Nanobody designs against a Rhodococcus DUF3263 domain-containing protein

The nanobody covered a largely hydrophobic surface of this Rhodococcus DUF3263 domain-containing protein, where helices and their connecting loops exposed aromatic rings, prolines and aliphatic side chains. All structures and outcomes here were predicted by computer, and binding was never measured.

Target sequence: MDSYDQALLDFALQWSAYGGGDYCIFTEFGIPPVTFYERVLGMVEKRFASGLDLPTKQHLQDHCLAKLSILQISMPTA

Starting nanobody: QVQLVESGGGLVQAGGSLRLSCAASGFTISSSLLAWYRQAPGKEREWVAAIQADGSLTRYADSVKGRFTISRDNAKNTVYLQMNSLKPEDTAVYYCNVEIPITGPDMIWYWGQGTQVTVSA

Predicted complex (target, then binder):
């Protein structure tokens, strides 16, 4: 995992208790929040995620899924 | 009621250009981060471009950098994607996306219905 991906993970950990820091994501990382949460979720699901214990991985997974679930409320149902 | 309506898609030959529009209603885009995403058949949705509320920051996926330009016209409540030097790999349904606050630090994201872009070899 490179330093950029580690920074995404660290930011998600730092802000998950405060609602996620969504307003800052684009400025800090140059990607929109939807993409941010998709990338963090993908990293957490890999068995080689950076030294995270199981409770922390579950917390982040739950946080990312909750955010992405909110996004799906307004998506086209085609 | 929030709506986003994409338009400007179509069939174009490789090397060609298209300009997509996303007209917003039910809110004023001036305070919103706006983005374009795309989804090709059988693939995951991928981010294409985004522009900050005040226009001070634009960012692009590496696959489109230098070829696509996102812009906003707050007076028309519309966001645009100028797509140049199109490749068959750009074939997808293109969606615009807006970030709107809901409570406290939280946001909700609205999506349009999409517009099809098909690039033939």
């Amino acid at each position: 995992m490179d330093s950029y991906d580690q920074a995404l993970l660290d930011f998600a950990l730092q802000w998950s208790a405060y609602g996620g820091g969504d307003y800052c994501i684009f400025t800090e990382f140059g990607i929109p929040p939807v993409t941010f949460y998709e990338r963090v979720l993908g990293m957490v699901e890999k068995r080689f995620a950076s030294g995270l214990d199981l409770p922390t991985k579950q917390h982040l997974q739950d946080h990312c899924l909750a955010k992405l679930s909110i996004l799906q409320i307004s998506m086209p149902t085609a | 009621q929030v709506q986003l309506v994409e338009s400007g898609g179509g069939l174009v030959q490789a090397g060609g250009s298209l300009r997509l529009s996303c007209a917003a209603s039910g809110f004023t885009i001036s305070s919103s981060l706006l983005a374009w995403y795309r989804q090709a058949p059988g693939k995951e949705r991928e981010w294409v471009a985004a522009i900050q509320a005040d226009g001070s920051l634009t960012r692009y996926a590496d696959s489109v950098k230098g070829r696509f330009t996102i812009s906003r016209d707050n007076a028309k409540n519309t966001v645009y994607l100028q797509m140049n030097s199109l490749k068959p790999e750009d074939t997808a349904v293109y969606y615009c996306n807006v970030e709107i606050p809901i409570t406290g630090p939280d946001m909700i994201w609205y999506w349009g219905q999409g517009t099809q872009v098909t690039v033939s070899a």

Numbering is sequential along each chain and follows no antibody scheme. Initially, the binder's Leu33, Ala50, Gln52, Leu57 and Arg59 surrounded target Phe26. Its framework residues Tyr37, Trp47 and Trp111 lay along the target stretch from Ile31 to Thr35, and its Arg45 formed a salt bridge with target Glu38. CDR3 reached target Tyr23, Lys67 and Leu71, among others. Each design was made from, and compared with, the best one so far, called the parent.

1. Arg59 to Asp changed a CDR2 residue that lay against target Phe26 and Gly30. The change was predicted to be severely damaging. The nanobody could no longer be placed reliably, perhaps because the short, acidic aspartate could not cover the surface that arginine's long side chain had.

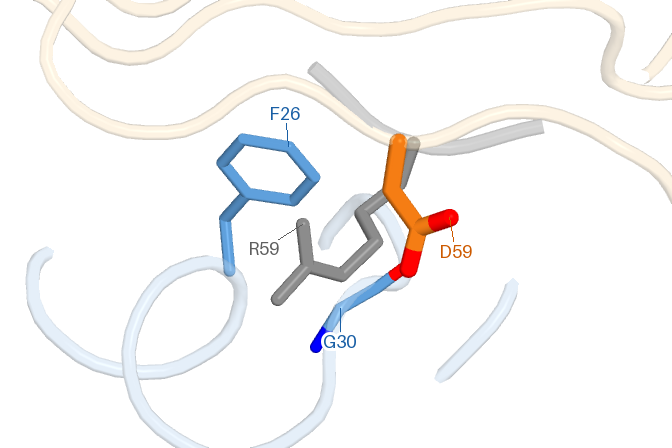
Arg59 to Asp beside target Phe26 and Gly30, with the old side chain in gray, the new one in orange and target residues in blue. Only one of the repeated predictions is pictured each time, with dashes for its possible hydrogen bonds; only those that persist from model to model count as bonds in the text.

2. Ala50 to Tyr in CDR2 was paired with Ile108 to Trp in CDR3. The alanine had rested on target Phe26, while the isoleucine only grazed target Ile70. This design was a far poorer predicted binder, with no dependable binding geometry. Tyrosine may have crowded the space around Phe26, although the tryptophan could also have been responsible.

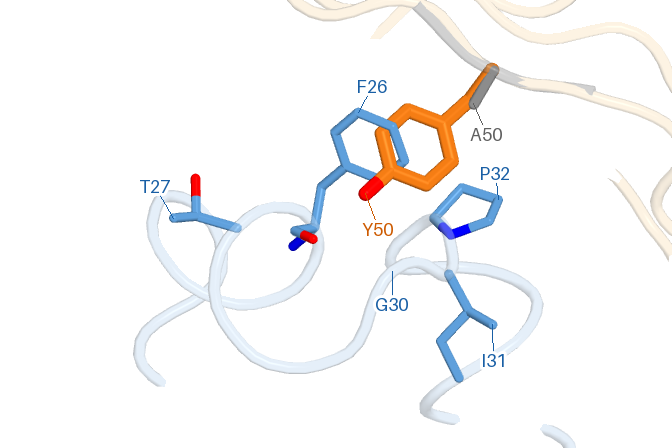
Ala50 to Tyr, overlaid on the parent's pose, near target Phe26, Thr27 and Pro32.

3. Ala50 to Ile, Ile51 to Val and Glu99 to Ile were made together. Ala50 had contacted target Phe26, which Ile51 scarcely reached, and Glu99 in CDR3 had brushed target Asp22 and Pro33. The combination was predicted to weaken binding. Its placement was uncertain, and extra bulk at position 50 was again only one possible cause.

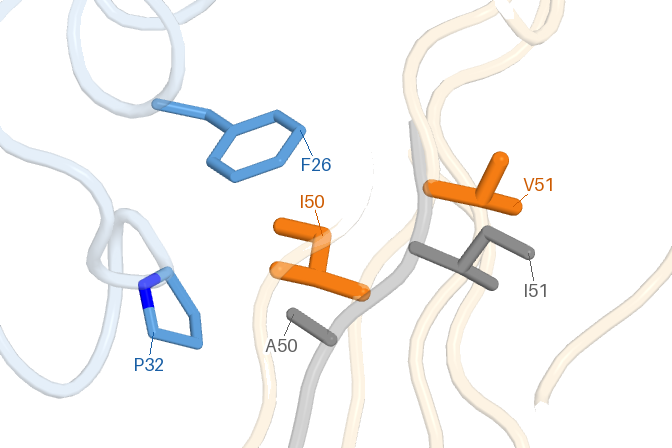
Ala50 to Ile and Ile51 to Val, with target Phe26 and Pro32.

4. Glu99 to Tyr replaced the glutamate that lightly touched target Asp22 and Pro33. The change was predicted to be advantageous, and this design became the parent. Tyrosine lay against target Pro32, Pro33 and Val34 and hydrogen-bonded to the Val34 backbone. Binder Leu33, Ala35 and Asp106 also gained contacts with target Pro33, Pro32 and Gly19, respectively. An aromatic ring probably suited this nonpolar patch better than a carboxylate, since it can stack on proline and costs less to remove from water.

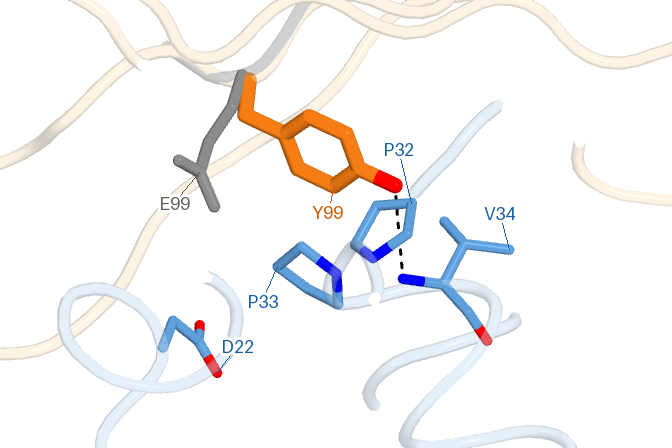
Glu99 to Tyr among target Asp22, Pro32, Pro33 and Val34.

5. Pro101 to Leu and Trp109 to Gln altered CDR3, where the proline had touched target Tyr23 and the tryptophan had spanned target Val34, Tyr37, Lys67 and Leu71. The result was a poorer predicted binder. Leucine still met Tyr23, but glutamine kept only Leu71 of tryptophan's partners, with hydrogen bonds to target Leu71 and Ser74. Those bonds probably did not repay the loss of the broad indole ring, though neither change was tested alone.

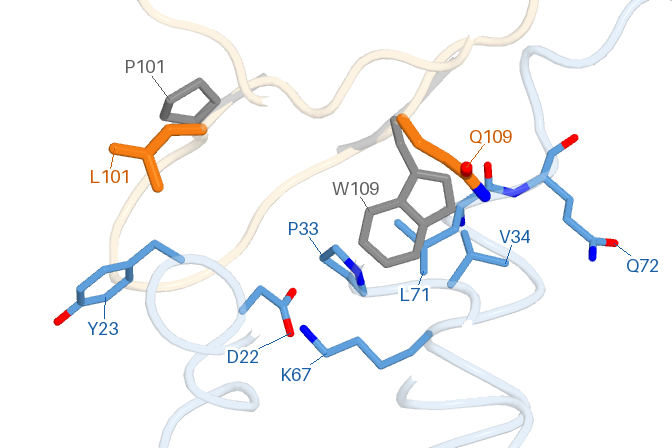
Trp109 to Gln and Pro101 to Leu, with target Tyr23, Val34, Lys67 and Leu71.

6. Pro105 to His came with Tyr110 to Phe, both in CDR3. The proline had sat against target Gly19, and the tyrosine had skimmed target Ser74. Together they were predicted to strengthen binding, and both were carried forward. His105 contacted target Trp15 and made backbone-to-backbone hydrogen bonds with target Asp22 and Tyr23, while Phe110 met target Gln72. Removing proline frees a backbone NH and relaxes the chain, which may have let the loop pair with the target, but the gain belonged to the two changes jointly.

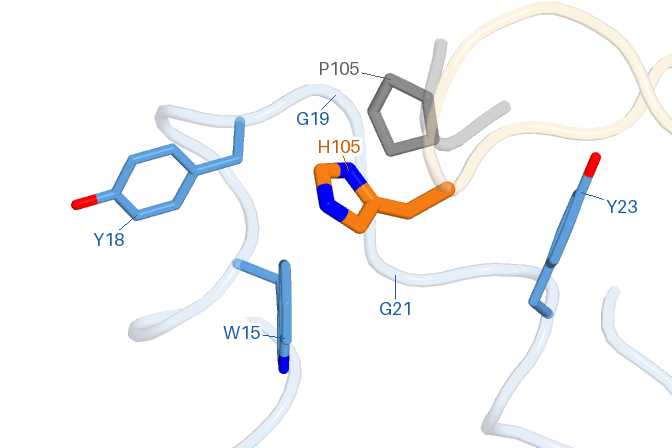
Pro105 to His near target Trp15, Tyr18, Gly19 and Tyr23.

7. Ile102 to Phe, Gly104 to Glu and Asp106 to Ser were combined in CDR3. Ile102 had made a backbone hydrogen bond to target Tyr23, and Gly104 had no lasting partner. Asp106 had touched target Gly19 and formed a salt bridge with target Lys67, while lying close to target Asp22. This design was a better predicted binder and became the parent. Ser106 hydrogen-bonded to the Gly19 backbone and, through its own backbone, to Tyr23. Phe102 kept the existing bond, and Glu104 hardly touched the target. Binder Thr103 gained a bond to Tyr23, while binder His105 lost its own but reached target Tyr18. Relief of repulsion between the aspartates may have outweighed the lost salt bridge, although the changes were not separated.

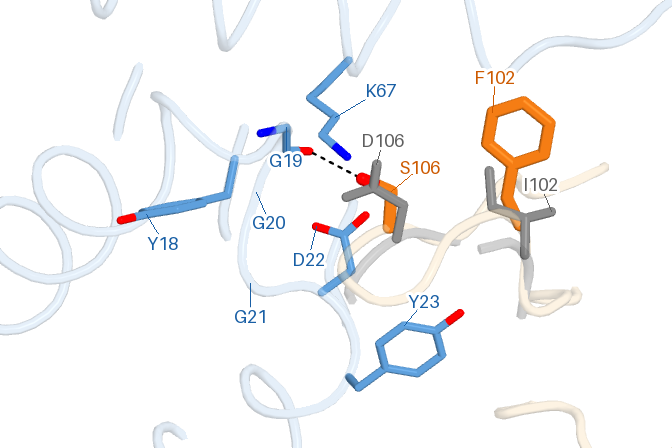
Asp106 to Ser and Ile102 to Phe, with target Gly19, Asp22, Tyr23 and Lys67.

8. Tyr99 to Leu and His105 to Asp replaced two rings, the first on target Pro32, Pro33 and Val34 and the second on target Trp15 and Tyr18. Predicted binding weakened sharply. Leu99 reached only Pro33, and Asp105 lost Trp15 while keeping Tyr18 and its backbone bond with target Asp22. Binder Ala35, Phe102 and Trp109 also lost contacts, suggesting that one or both rings had helped to seat other parts of the nanobody.

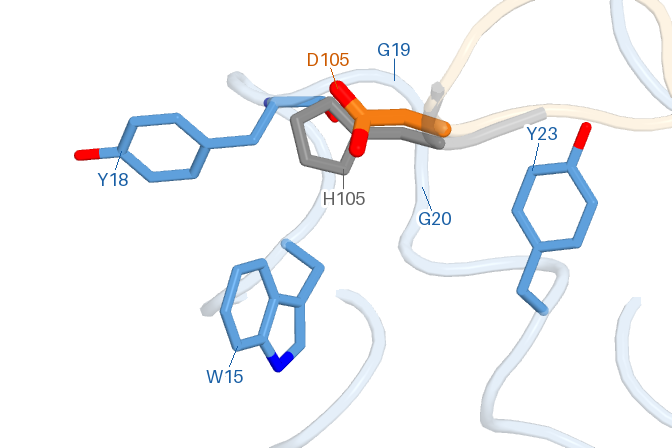
His105 to Asp beside target Trp15, Tyr18 and Gly19.

9. Tyr99 to His was joined by Trp109 to Lys. Both old residues had covered target Pro33 and Val34, with the tryptophan extending to target Tyr37, Lys67 and Leu71. The pair was predicted to be highly damaging, and no convincing complex emerged. Less nonpolar surface and a positive charge near Lys67 were plausible reasons.

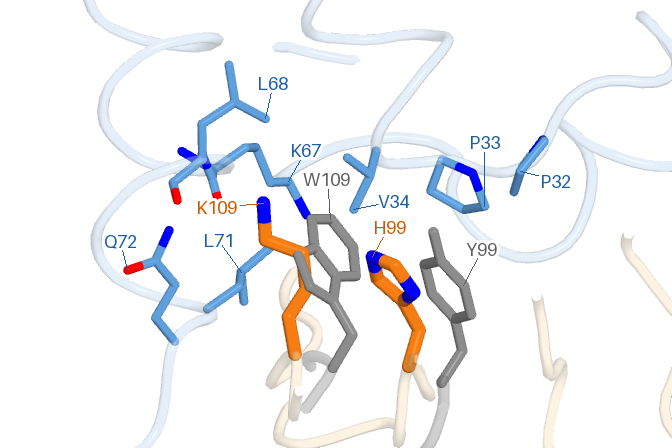
Trp109 to Lys and Tyr99 to His, overlaid on the parent's pose, with target Pro33, Val34, Lys67 and Leu71.

10. Tyr99 to Met and Pro101 to Leu changed the residues facing target Pro32 through Val34 and target Tyr23, respectively. A much poorer predicted binder resulted. Leu101 retained Tyr23, but Met99 touched only Pro33 and lacked the bond to Val34, and binder Ala35 lost Pro32. Hydrophobicity alone seemed insufficient at position 99, though the loss of proline's rigidity may also have mattered.

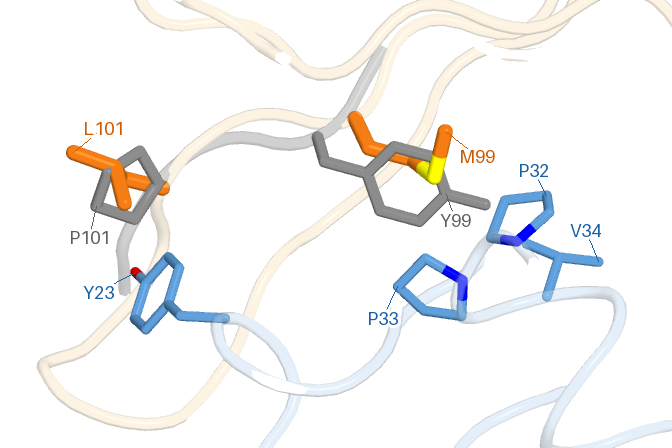
Tyr99 to Met and Pro101 to Leu, with target Tyr23, Pro32, Pro33 and Val34.

11. Thr103 to Ile accompanied Trp109 to Tyr. The threonine backbone had bonded to target Tyr23, and the tryptophan had lain among target Pro33, Val34, Tyr37, Lys67 and Leu71. These changes were predicted to be damaging. Tyr109 hydrogen-bonded to target Asp22 but no longer reached target Tyr37 or Lys67, and binder positions 102, 103 and 106 lost their backbone bonds to Tyr23. Either the smaller ring or a shifted loop could have accounted for the decline.

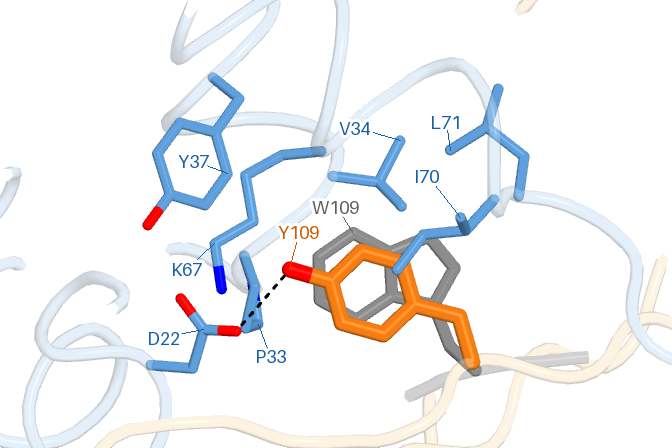
Trp109 to Tyr among target Asp22, Pro33, Val34, Tyr37, Lys67 and Leu71.

12. Arg59 to Tyr, Tyr99 to Lys and Ser106 to Asp involved three regions. The old residues had engaged target Phe26 and Gly30, target Pro32 through Val34, and target Gly19 and Tyr23, respectively. The set was predicted to weaken binding greatly. With no trustworthy placement, contacts could not explain the result, although lysine on a nonpolar patch and aspartate back near target Asp22 were both suspects.

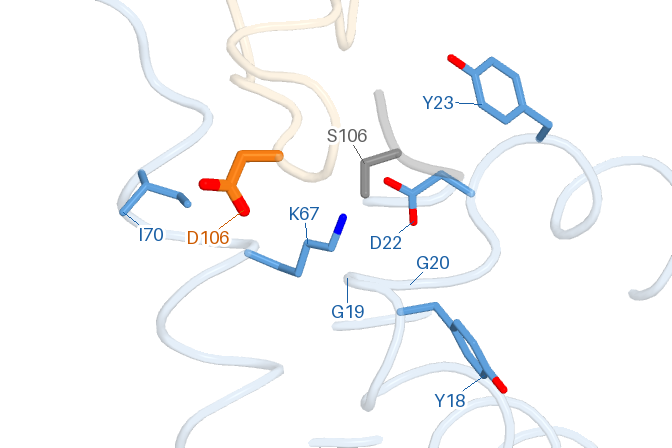
Ser106 to Asp, overlaid on the parent's pose, near target Gly19, Asp22, Tyr23 and Lys67.

13. Tyr99 to Asp exchanged the ring on target Pro32, Pro33 and Val34 for a short acid. This design was a poorer predicted binder. Aspartate kept only Pro33 and made no bond to Val34, suggesting that tyrosine's reach mattered in itself. The contacts did not explain why the decline was milder than with leucine or methionine, but those designs each carried a second change.

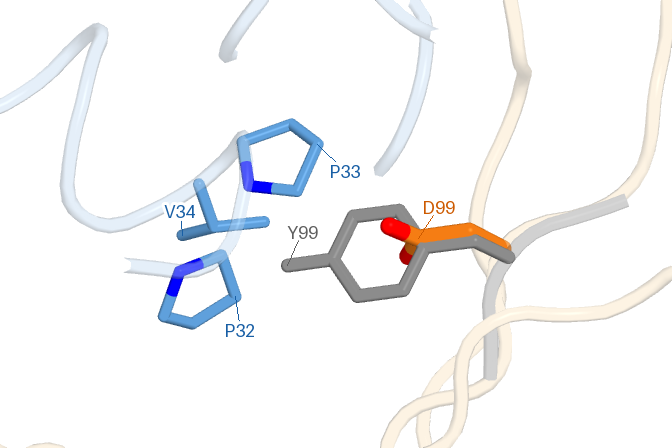
Tyr99 to Asp beside target Pro32, Pro33 and Val34.

14. Tyr99 to Arg, Pro101 to Ser and Ser106 to Gly were introduced together. Tyr99 had covered target Pro32 through Val34, Pro101 had leaned on target Tyr23, and Ser106 had bonded to target Gly19 and Tyr23. The effect was predicted to be very damaging, and the nanobody's position was left unresolved. The new charge, a more flexible loop or both may have been at fault.

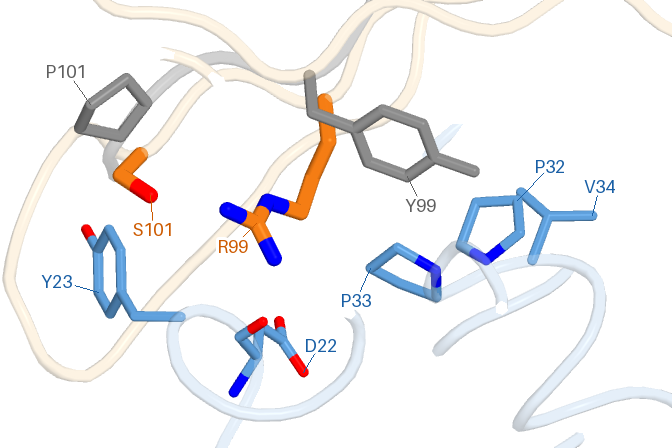
Tyr99 to Arg and Pro101 to Ser, overlaid on the parent's pose, with target Tyr23, Pro32, Pro33 and Val34.

15. Glu104 to Lys reversed the charge of a residue in glancing contact with target Tyr23. It was predicted to be tolerated, with no clear gain or loss, and the parent was retained. Lysine made equally little contact, so this side chain probably faced mostly solvent.

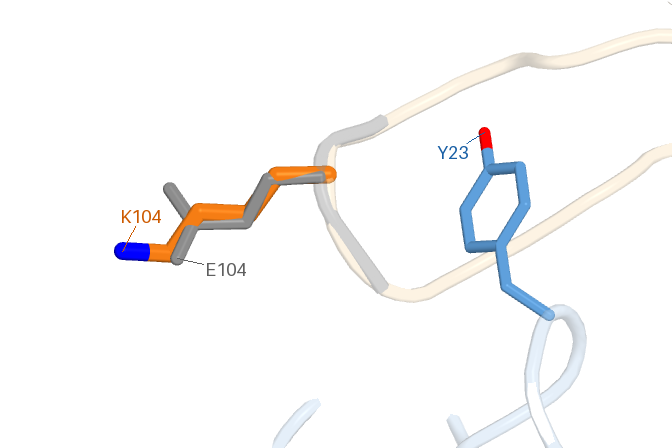
Glu104 to Lys near target Tyr23.

16. Tyr99 to Arg, on its own, replaced the ring lying across target Pro32, Pro33 and Val34. The design was a far poorer predicted binder and had no well-defined binding mode. This change was therefore sufficient for a large decline, probably because a long, positively charged side chain fitted the nonpolar patch badly.

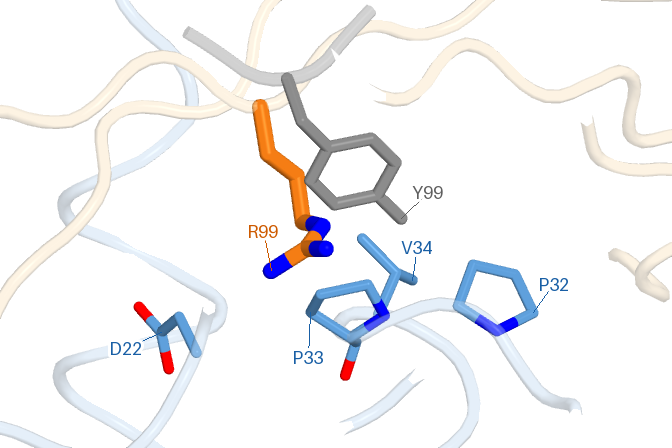
Tyr99 to Arg, overlaid on the parent's pose, with target Asp22, Pro32, Pro33 and Val34.

17. Tyr99 to Gln and His105 to Ser changed the residues resting on target Pro32 through Val34 and on target Trp15 and Tyr18. They were predicted to weaken binding substantially. Gln99 held only Pro33, and binder Ala35 again lost Pro32. Ser105 kept the backbone pairing with target Asp22 and bonded to the Tyr18 backbone, but left Trp15. Polar groups apparently could not replace the packing of one or both rings.

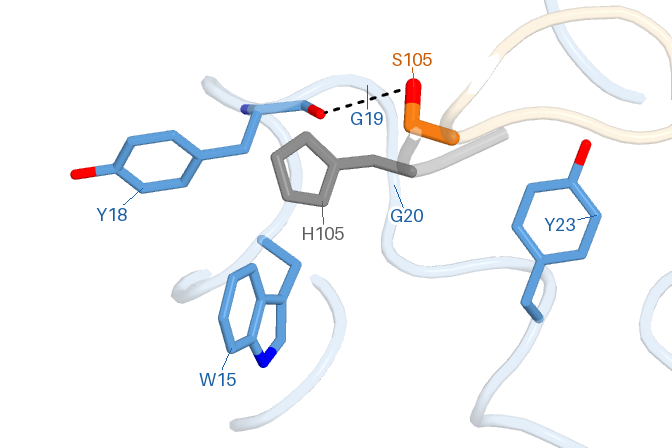
His105 to Ser beside target Trp15, Tyr18 and Gly19.

Design 7 was the best overall, a far better predicted binder than the starting nanobody, with a confidently modelled interface. It carried Glu99 to Tyr, Ile102 to Phe, Gly104 to Glu, Pro105 to His, Asp106 to Ser and Tyr110 to Phe.

Final sequence: QVQLVESGGGLVQAGGSLRLSCAASGFTISSSLLAWYRQAPGKEREWVAAIQADGSLTRYADSVKGRFTISRDNAKNTVYLQMNSLKPEDTAVYYCNVYIPFTEHSMIWFWGQGTQVTVSA

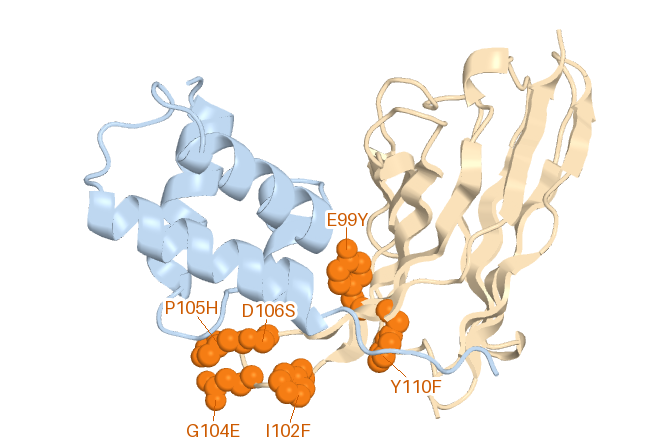
The whole final complex, with the target in pale blue, the binder in pale orange and side chains that differ from the start as orange spheres.

The predictions favored aromatic cover of the target's nonpolar surface. The clearest case was tyrosine at binder position 99, which combined packing on target Pro32, Pro33 and Val34 with a hydrogen bond to the target backbone. Every design that replaced it fared worse. Evidence from combined changes also favored tryptophan at 109, reaching from target Pro33 to Leu71, histidine at 105 against target Trp15 and Tyr18, and a neutral serine at 106, in a loop whose backbone bonded to target Asp22 and Tyr23.

Around target Phe26, the predictions favored keeping the binder's long Arg59 and, less certainly, its small Ala50. Binder Tyr37, Arg45, Trp47 and Trp111 were in contact at both start and finish but were never varied, while position 104 accepted either charge. The changes to avoid were loss of Tyr99, especially to a positive residue, and aspartate at 59. More tentatively, they included bulk at 50, smaller side chains at 109 and replacement of Pro101.